# Design review: a nanobody against aminodeoxychorismate lyase

The target is aminodeoxychorismate lyase from Clostridiales bacterium GWB2_37_7, and the stretch used here may be only one domain of it. The binder is a nanobody (VHH). Both chains are numbered sequentially from their first residue, so the nanobody numbers follow no antibody scheme.

Target sequence: MTLDQVVILASIIEREAKWDKDRKTISAVFHNRLKKNMKLESCATVQYLLKDQKPDLTYEDLKVDSPYNTYMYAGLPIGPISSPGAKSIEAALYPDDVDYLFFFVSKDGSHIFSRTYEEHLNAQNKLK

Starting binder sequence: EVQLQASGGGLVQAGGSLRLSCAASGSTISSYAMAWYRQSPGKERELVAKSYYEEITYADSVKGRFTISNDAAKNTVDLQMNSLKPEDTAVYYCNADGIVSPGQGVGSENVWGQGTQVTVSS

Predicted complex (target, then binder):
């Protein structure tokens, strides 16, 4: 990864993580998706495009046509979405060595990670 | 908003083959979990095959006989059905499930196409 790519990735990690303990695992998900040419699908990149922050994004919000929107285009967004701190930059450089591909945010702001689509759906359904 | 159109159903003799196609419009299928379901009279609708990137799932009753495939260029998801049996007779439905990162309060998009009838005679 180039320095610009590290900063861009760190900017997403900065906005996704509430807890320091999740930063390297969130980074691992994004690194794994990039390796597999999967879309990053980060809500933070969509929230960046919206003038007013929304607690509940609609599916239409996820379809905003922008090179920042990781639901629309594979790879990193065209630029940073925040000013990343040192811990997010560290996590971008040194992700956890795990095979997670999915995450979602629990009620307390922590992330729940999954390796497969089915695990992800099951985890989401349990928290309904 | 994604819209789905299923086609390719028909009447076929046991042992035969059919290829169902689901054409999507209004959005690309690359981020959706695409699936085929079927429903026989008097039974609940059941999953036949599901595809999300490299992850593919088949119902046990169709493993080895059916193949799901995506074509991003055509924006279609197909179901190749081989070695058809009378018990495969059903209305087949295409489904797109938009997996959204579940930031607080983000709902999933779940879209169904119209059914296409498959009838397998003995």

The site on the target combines greasy, aromatic and charged surface. Target residues L57, Y59, L62 and K63 form one side, F102 and F103 lie on a strand, Y117 and E118 belong to a helix, and K39 and E41 sit in a loop. In the starting design, binder K50 forms a salt bridge with target E118, binder E109 forms one with target K63, and binder Y52 and Y53 reach the loop around M38 to E41.

Each step below tests one or more replacements on the parent sequence, meaning the best design so far. Structures and binding effects alike are computed, not measured, and only experiments could confirm them.

## 1. T28→I and G105→V

Binder T28, in CDR1, only grazes target K39. Binder G105, in CDR3, lies near target D56 and L57 with no side chain to offer them.

Carrying I28 and V105, the binder is probably a stronger binder than the parent sequence. V105 now rests against target L57, T58, Y59 and L62, while I28 makes only slight contact with target M72. Nearby, binder V106 pairs backbone to backbone with target L57. A likely reason is that valine gives this greasy patch an apolar surface that glycine lacks, though the two replacements are not separated. Both are carried forward.

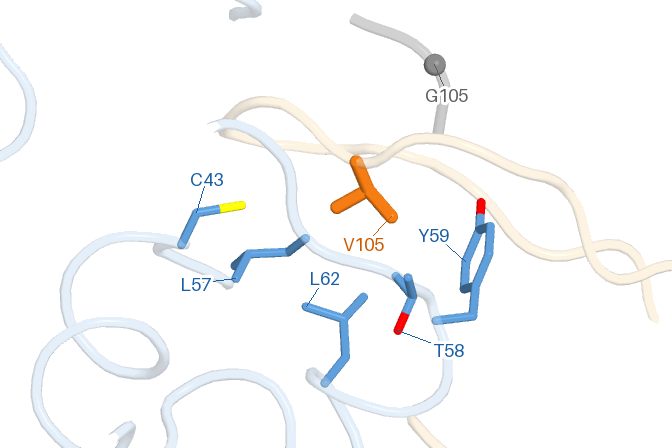
G105→V beside target residues L57, T58, Y59 and L62, with the old side chain gray, the new one orange and the target's residues blue. In every panel, a dashed line is a polar contact in that particular model; the text goes by what most predictions agree on, which may be fewer bonds.

## 2. P102→A

Binder P102, in CDR3, lies against target R33, E41 and F103, and its backbone hydrogen-bonds to target Y71.

Given P102→A, the variant is expected to surpass the parent sequence by a wide margin in binding the target. A102 sits against target F30, S42 and F103, and its backbone pairs with the backbones of target E41 and C43. Next to it, binder S101 gains a backbone pairing with target F103 and a hydrogen bond to target E41. The salt bridge between binder E54 and target K36 is lost. Alanine is smaller than proline and leaves the backbone freer to pair, which probably helps here. A102 joins the parent sequence.

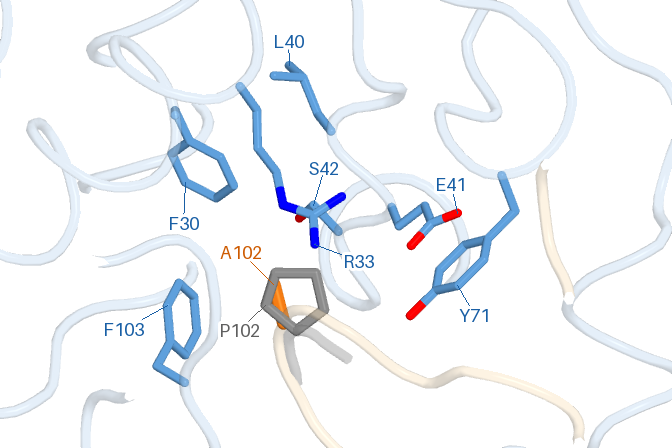
P102→A among target residues F30, R33, E41, S42 and F103.

## 3. G98→T, S108→F and E109→R

All three positions are in CDR3. Binder G98 hydrogen-bonds to target Y59 through its backbone, and S108 only skims Y59. Binder E109 rests on Y59 and forms a salt bridge with target K63, although target E60, of like charge, is close.

If the binder is given these three replacements, it will likely bind the target worse than the parent sequence does. The modelled pose shifts. T98 and R109 both lie against target Y59, F108 comes only near target Q124, and the salt bridge to K63 is gone. Swapping a negative side chain for a positive one beside a lysine may contribute, but the three changes cannot be told apart here. None is kept.

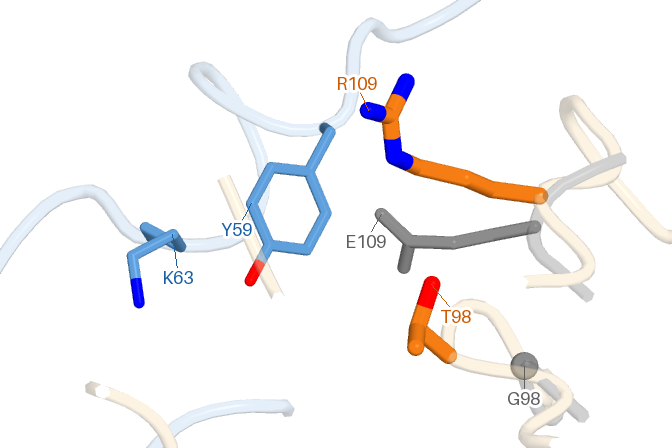
G98→T and E109→R near target residues Y59 and K63.

## 4. Y53→R and V106→I

Binder Y53, in CDR2, lies on target M38, and its side chain hydrogen-bonds to the backbone of target K39. Binder V106, in CDR3, touches target D56 and pairs backbone to backbone with target L57.

Carrying R53 and I106, the binder is probably a far weaker binder than the parent sequence. The modelling gives no trustworthy placement of this variant on the target, so there are no new contacts to read. Positive R53 would face a loop containing target K36, K39 and other lysines, a plausible source of trouble, but the effect of I106 is not isolated. The parent sequence stands.

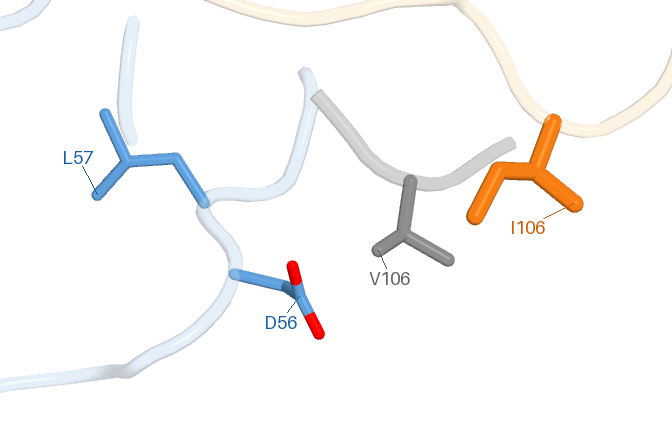
V106→I near target residues D56 and L57, with the variant laid onto the earlier design's pose.

## 5. G98→L, I99→T and Q104→R

These are again CDR3 positions. Binder G98 offers target Y59 a backbone hydrogen bond, I99 rests on target Y117, and Q104 skirts target C43, L57, F104 and V105.

Given L98, T99 and R104, the variant is expected to surpass the parent sequence in binding the target. L98 keeps the backbone hydrogen bond and adds side-chain contact with target Y59. T99 still touches target Y117 and now hydrogen-bonds to it. R104 forms a salt bridge with target D56. Each new side chain matches its neighbor in polarity or charge, which may explain the gain, but the shares of the three are unknown. All three enter the parent sequence.

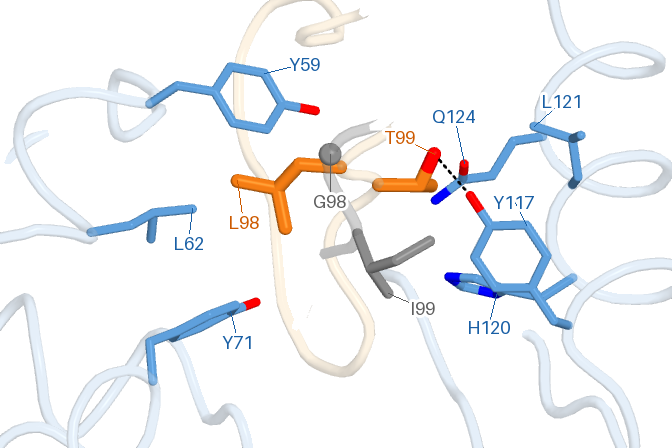
G98→L and I99→T among target residues Y59, Y117, L121 and Q124.

## 6. K50→L and Y52→V

Both positions are in CDR2. Binder K50 forms a salt bridge with target E118. Binder Y52 hydrogen-bonds to target R33 and E41 and lies against target M38, F102 and Y117.

If the binder is given L50 and V52, it will likely bind the target far worse. No dependable pose is predicted, so the new side chains cannot be assigned contacts. Leucine cannot form the salt bridge, and valine cannot form the side-chain hydrogen bonds, so lost polar contacts are a reasonable inference for the pair. Neither is carried forward.

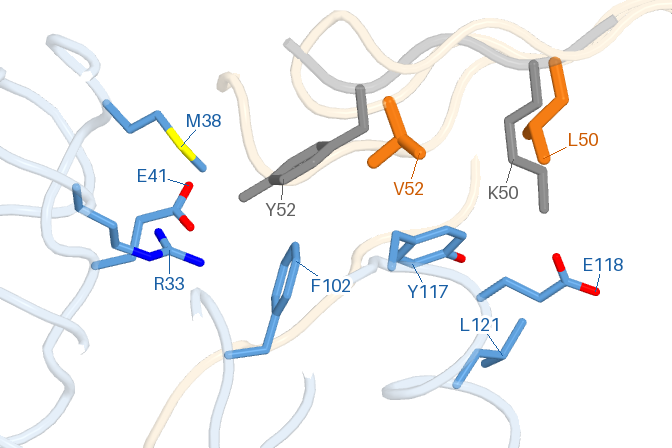
K50→L and Y52→V near target residues R33, E41, F102, Y117 and E118.

## 7. Y52→E, E55→R and G107→Y

Binder Y52 holds the contacts just described. Binder E55, also in CDR2, touches target T116 and Y117 and hydrogen-bonds through its side chain to the backbones of Y117 and E118, despite the like charge of E118. Binder G107, in CDR3, hydrogen-bonds to target Y59 through its backbone.

Carrying E52, R55 and Y107, the binder is probably a far weaker binder than the parent sequence. The pose shifts. E52 ends up near target E118, R55 forms a salt bridge with that same E118, and Y107 lies on target T58 and Y59 while hydrogen-bonding to the backbone of L57. These gains evidently do not compensate. One likely cost is exchanging the broad aromatic contact of Y52 for a negative charge near another, though the step does not isolate it. The parent sequence is unchanged.

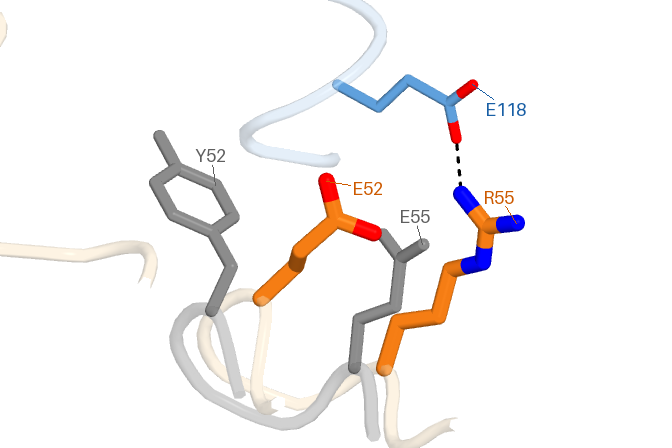
Y52→E and E55→R near target residue E118, with the old binder laid onto the new pose.

## 8. S31→F and V105→M

Binder S31, in CDR1, hydrogen-bonds to target K39 and E41. Binder V105 rests on target L57, T58, Y59 and L62.

Given F31 and M105, the variant is expected to fall far short of the parent sequence in binding the target. F31 merely comes near K39 and E41, and M105 turns to target F104 and Q124. Binder I28 also loses its contacts with target K63 and Y71. Phenylalanine cannot hydrogen-bond through its side chain, a probable part of the loss, but M105 changes at the same time. Both are dropped.

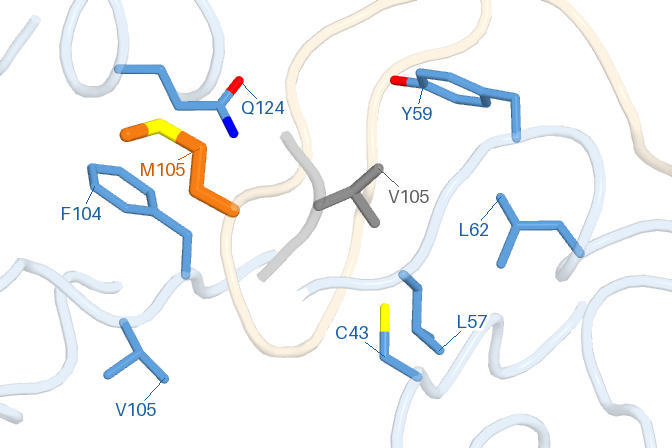
V105→M among target residues L57, Y59, L62, F104 and Q124.

## 9. Y53→F and R104→D

Binder Y53 still lies on target M38 and hydrogen-bonds to the backbone of target K39. Binder R104 holds its salt bridge with target D56.

If the binder is given F53 and D104, it will likely bind the target far worse. F53 keeps contact with M38 and adds K36, but has no hydroxyl for the hydrogen bond. D104 places a negative charge close to negative D56. That reversal from attraction to repulsion is a likely contributor, with the share of F53 unresolved. The parent sequence remains as it was.

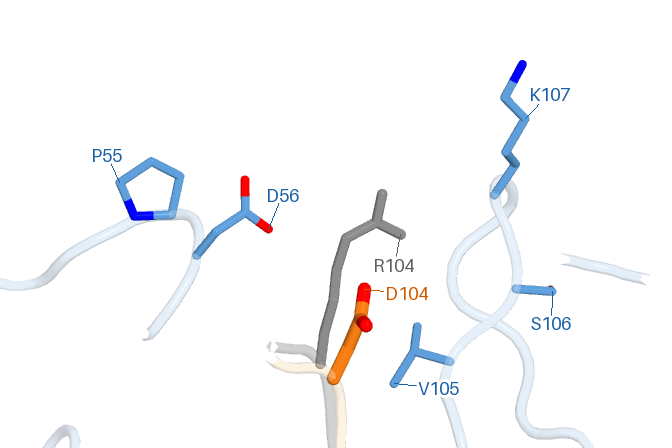
R104→D near target residues D56 and V105.

## 10. E109→R

Binder E109 rests on target Y59 and forms a salt bridge with target K63. This time the replacement is made alone.

Carrying R109, the binder is probably a far weaker binder than the parent sequence. R109 still lies on Y59, but the salt bridge is gone, and binder I28 loses contact with target K63 and Y71. A new hydrogen bond from the side chain of binder S31 to the backbone of Y71 does not make up for this. Like charges at R109 and K63 are the probable reason. E109 stays.

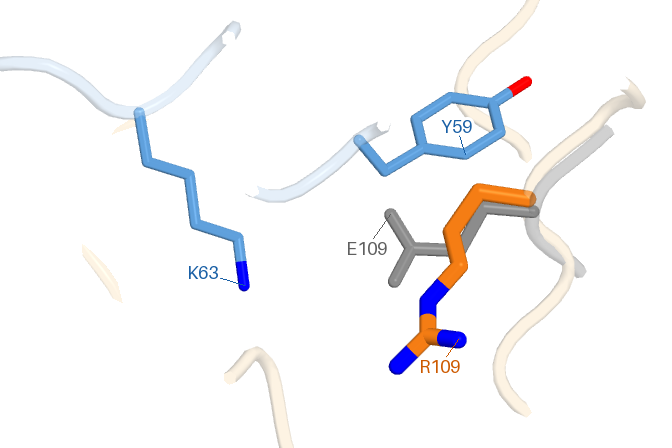
E109→R beside target residues Y59 and K63.

## 11. T57→V and S108→G

Binder T57, at the end of CDR2, just reaches target E118. Binder S108, in CDR3, just reaches target Y59.

Given V57 and G108, the variant is expected to fall far short of the parent sequence in binding the target. V57 sits more closely against E118, and G108 stays as near to Y59 as the serine was. Binder S27 loses target M72, and I28 loses K63 and Y71. These modest changes do not fully explain so large a drop. An apolar valine is a poor match for a charged glutamate, but that is only a partial inference. Neither replacement is kept.

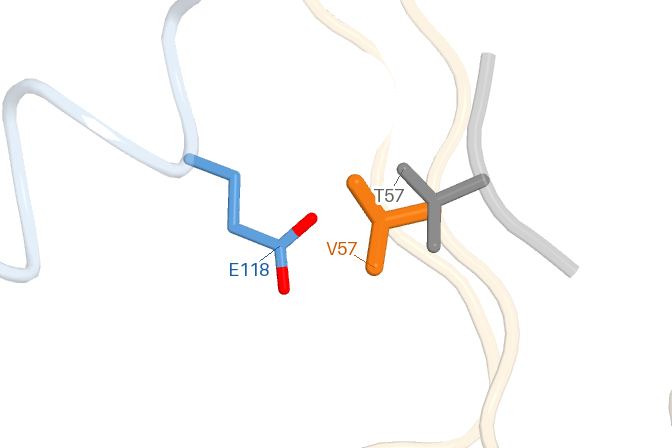
T57→V beside target residue E118.

## 12. S31→I and E55→I

Binder S31 supplies hydrogen bonds to target K39 and E41. Binder E55 hydrogen-bonds to the backbones of target Y117 and E118 and touches T116.

If the binder is given I31 and I55, it will likely bind the target far worse. The model finds no reliable docked arrangement, so new contacts are unavailable. Isoleucine's side chain cannot hydrogen-bond, and the pair probably suffers from losing polar contacts at both places. The parent sequence continues unaltered.

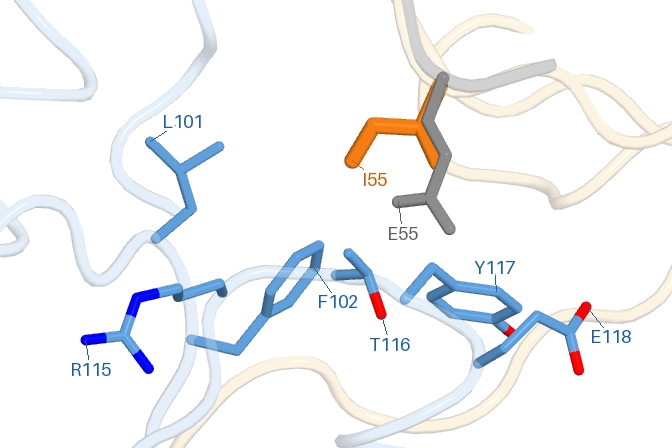
E55→I near target residues T116, Y117 and E118.

## 13. L98→W

Binder L98 touches target Y59 with its side chain and hydrogen-bonds to it through its backbone.

Carrying W98, the binder is probably a weaker binder than the parent sequence. W98 keeps the backbone hydrogen bond and spreads over target Y59, L62, K63 and Y71. Meanwhile binder S27 loses M72, I28 loses Y71, and Y52 loses its hydrogen bond to E41. The larger side chain may be displacing its neighbors, so added contact brings no net benefit. L98 is retained.

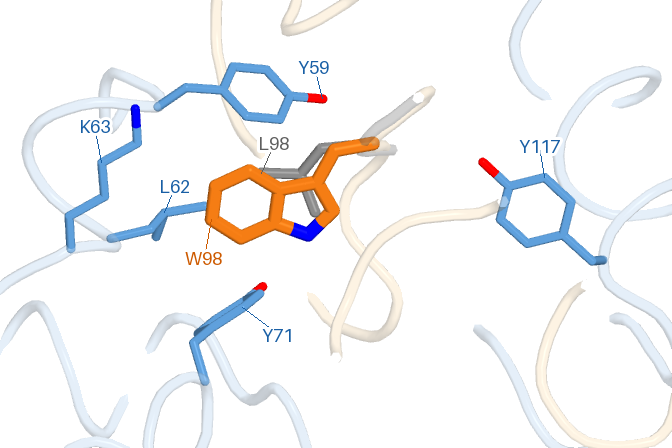
L98→W among target residues Y59, L62, K63 and Y71.

## 14. S31→P

Binder S31 hydrogen-bonds to target K39 and E41, and here it changes alone.

Given P31, the variant is expected to fall far short of the parent sequence in binding the target. P31 stays near E41 without a hydrogen bond, and binder S27 and I28 lose contacts with target M72, K63 and Y71. Proline's side chain cannot hydrogen-bond, which plausibly accounts for part of the loss. S31 stays.

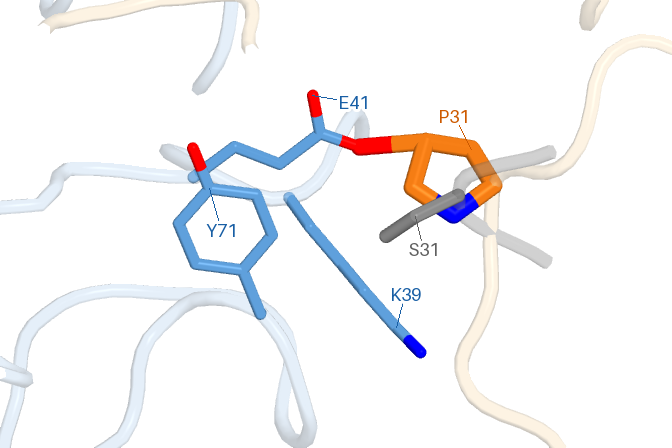
S31→P near target residues K39, E41 and Y71.

## 15. D97→S

Binder D97, at the start of CDR3, hydrogen-bonds to target Y117.

If the binder is given S97, it will likely bind the target better. Yet S97 only brushes Y117, and binder S101 loses contact with target F102. The one gain is a backbone hydrogen bond from binder V100 to target Y59. The contacts do not clearly explain the improvement. S97 becomes part of the parent sequence.

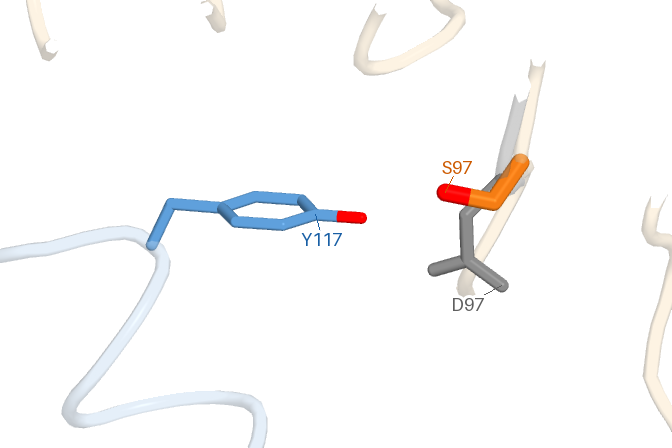
D97→S beside target residue Y117.

## 16. T99→V

Binder T99 lies against target Y117 and L121 and hydrogen-bonds to target Q124.

Carrying V99, the binder is probably a far weaker binder than the parent sequence. V99 keeps Y117 but loses L121 and the hydrogen bond to Q124. Binder S101 gains a hydrogen bond to target R33, while the backbone hydrogen bonds from V100 to Y59 and from S101 to Y71 disappear. Valine is close to threonine in size but has no hydroxyl, so the lost polar contact is the likely reason. T99 remains.

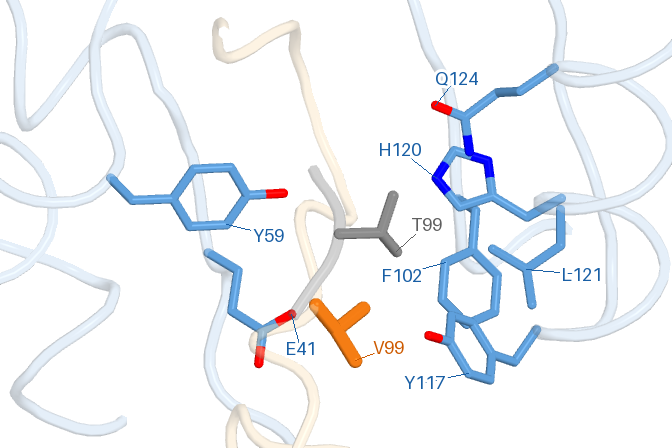
T99→V among target residues Y117, L121 and Q124.

## The best design and what this target wants

The overall best is the design from step 15, predicted to bind far better than the start. It carries I28, S97, L98, T99, A102, R104 and V105.

Best binder sequence: EVQLQASGGGLVQAGGSLRLSCAASGSIISSYAMAWYRQSPGKERELVAKSYYEEITYADSVKGRFTISNDAAKNTVDLQMNSLKPEDTAVYYCNASLTVSAGRVVGSENVWGQGTQVTVSS

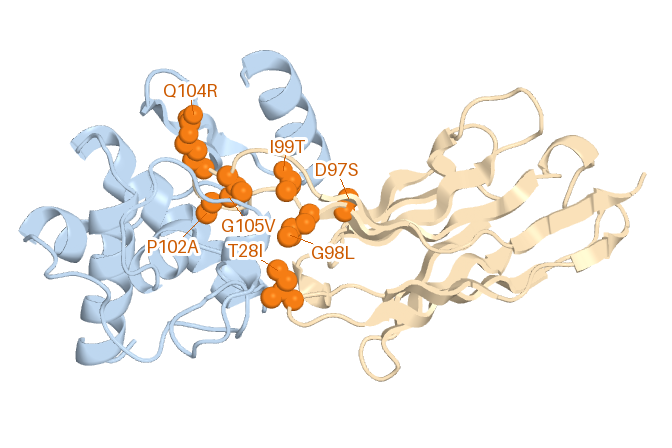
The whole final complex, with the target pale blue, the binder pale orange and the side chains that differ from the start shown as orange spheres.

The predictions favor a CDR3 that pairs its backbone with the target and matches each neighbor in character. Position 102 wants a small residue: alanine alone brings a large predicted gain over proline. Position 105 suits a compact apolar side chain against target L57, Y59 and L62. Position 98 favors leucine over the bulkier tryptophan, and position 99 favors threonine, which is apolar enough for Y117 and polar enough for Q124.

Charge should complement the target. E109 is best left negative opposite K63, as its lone reversal shows. A positive residue at 104 suits D56, and K50 suits E118, though both lessons come from combined replacements.

In CDR1, position 31 calls for a small polar residue facing K39 and E41; proline alone is predicted to be costly, and phenylalanine and isoleucine fare badly in company. In CDR2, Y52, Y53 and E55 are best kept, with the caution that none was tested alone. Serine at 97 is favored for reasons the contacts leave open. Above all, avoid like charges face to face, apolar replacements where a hydrogen bond is being made, and extra bulk that disturbs neighboring contacts.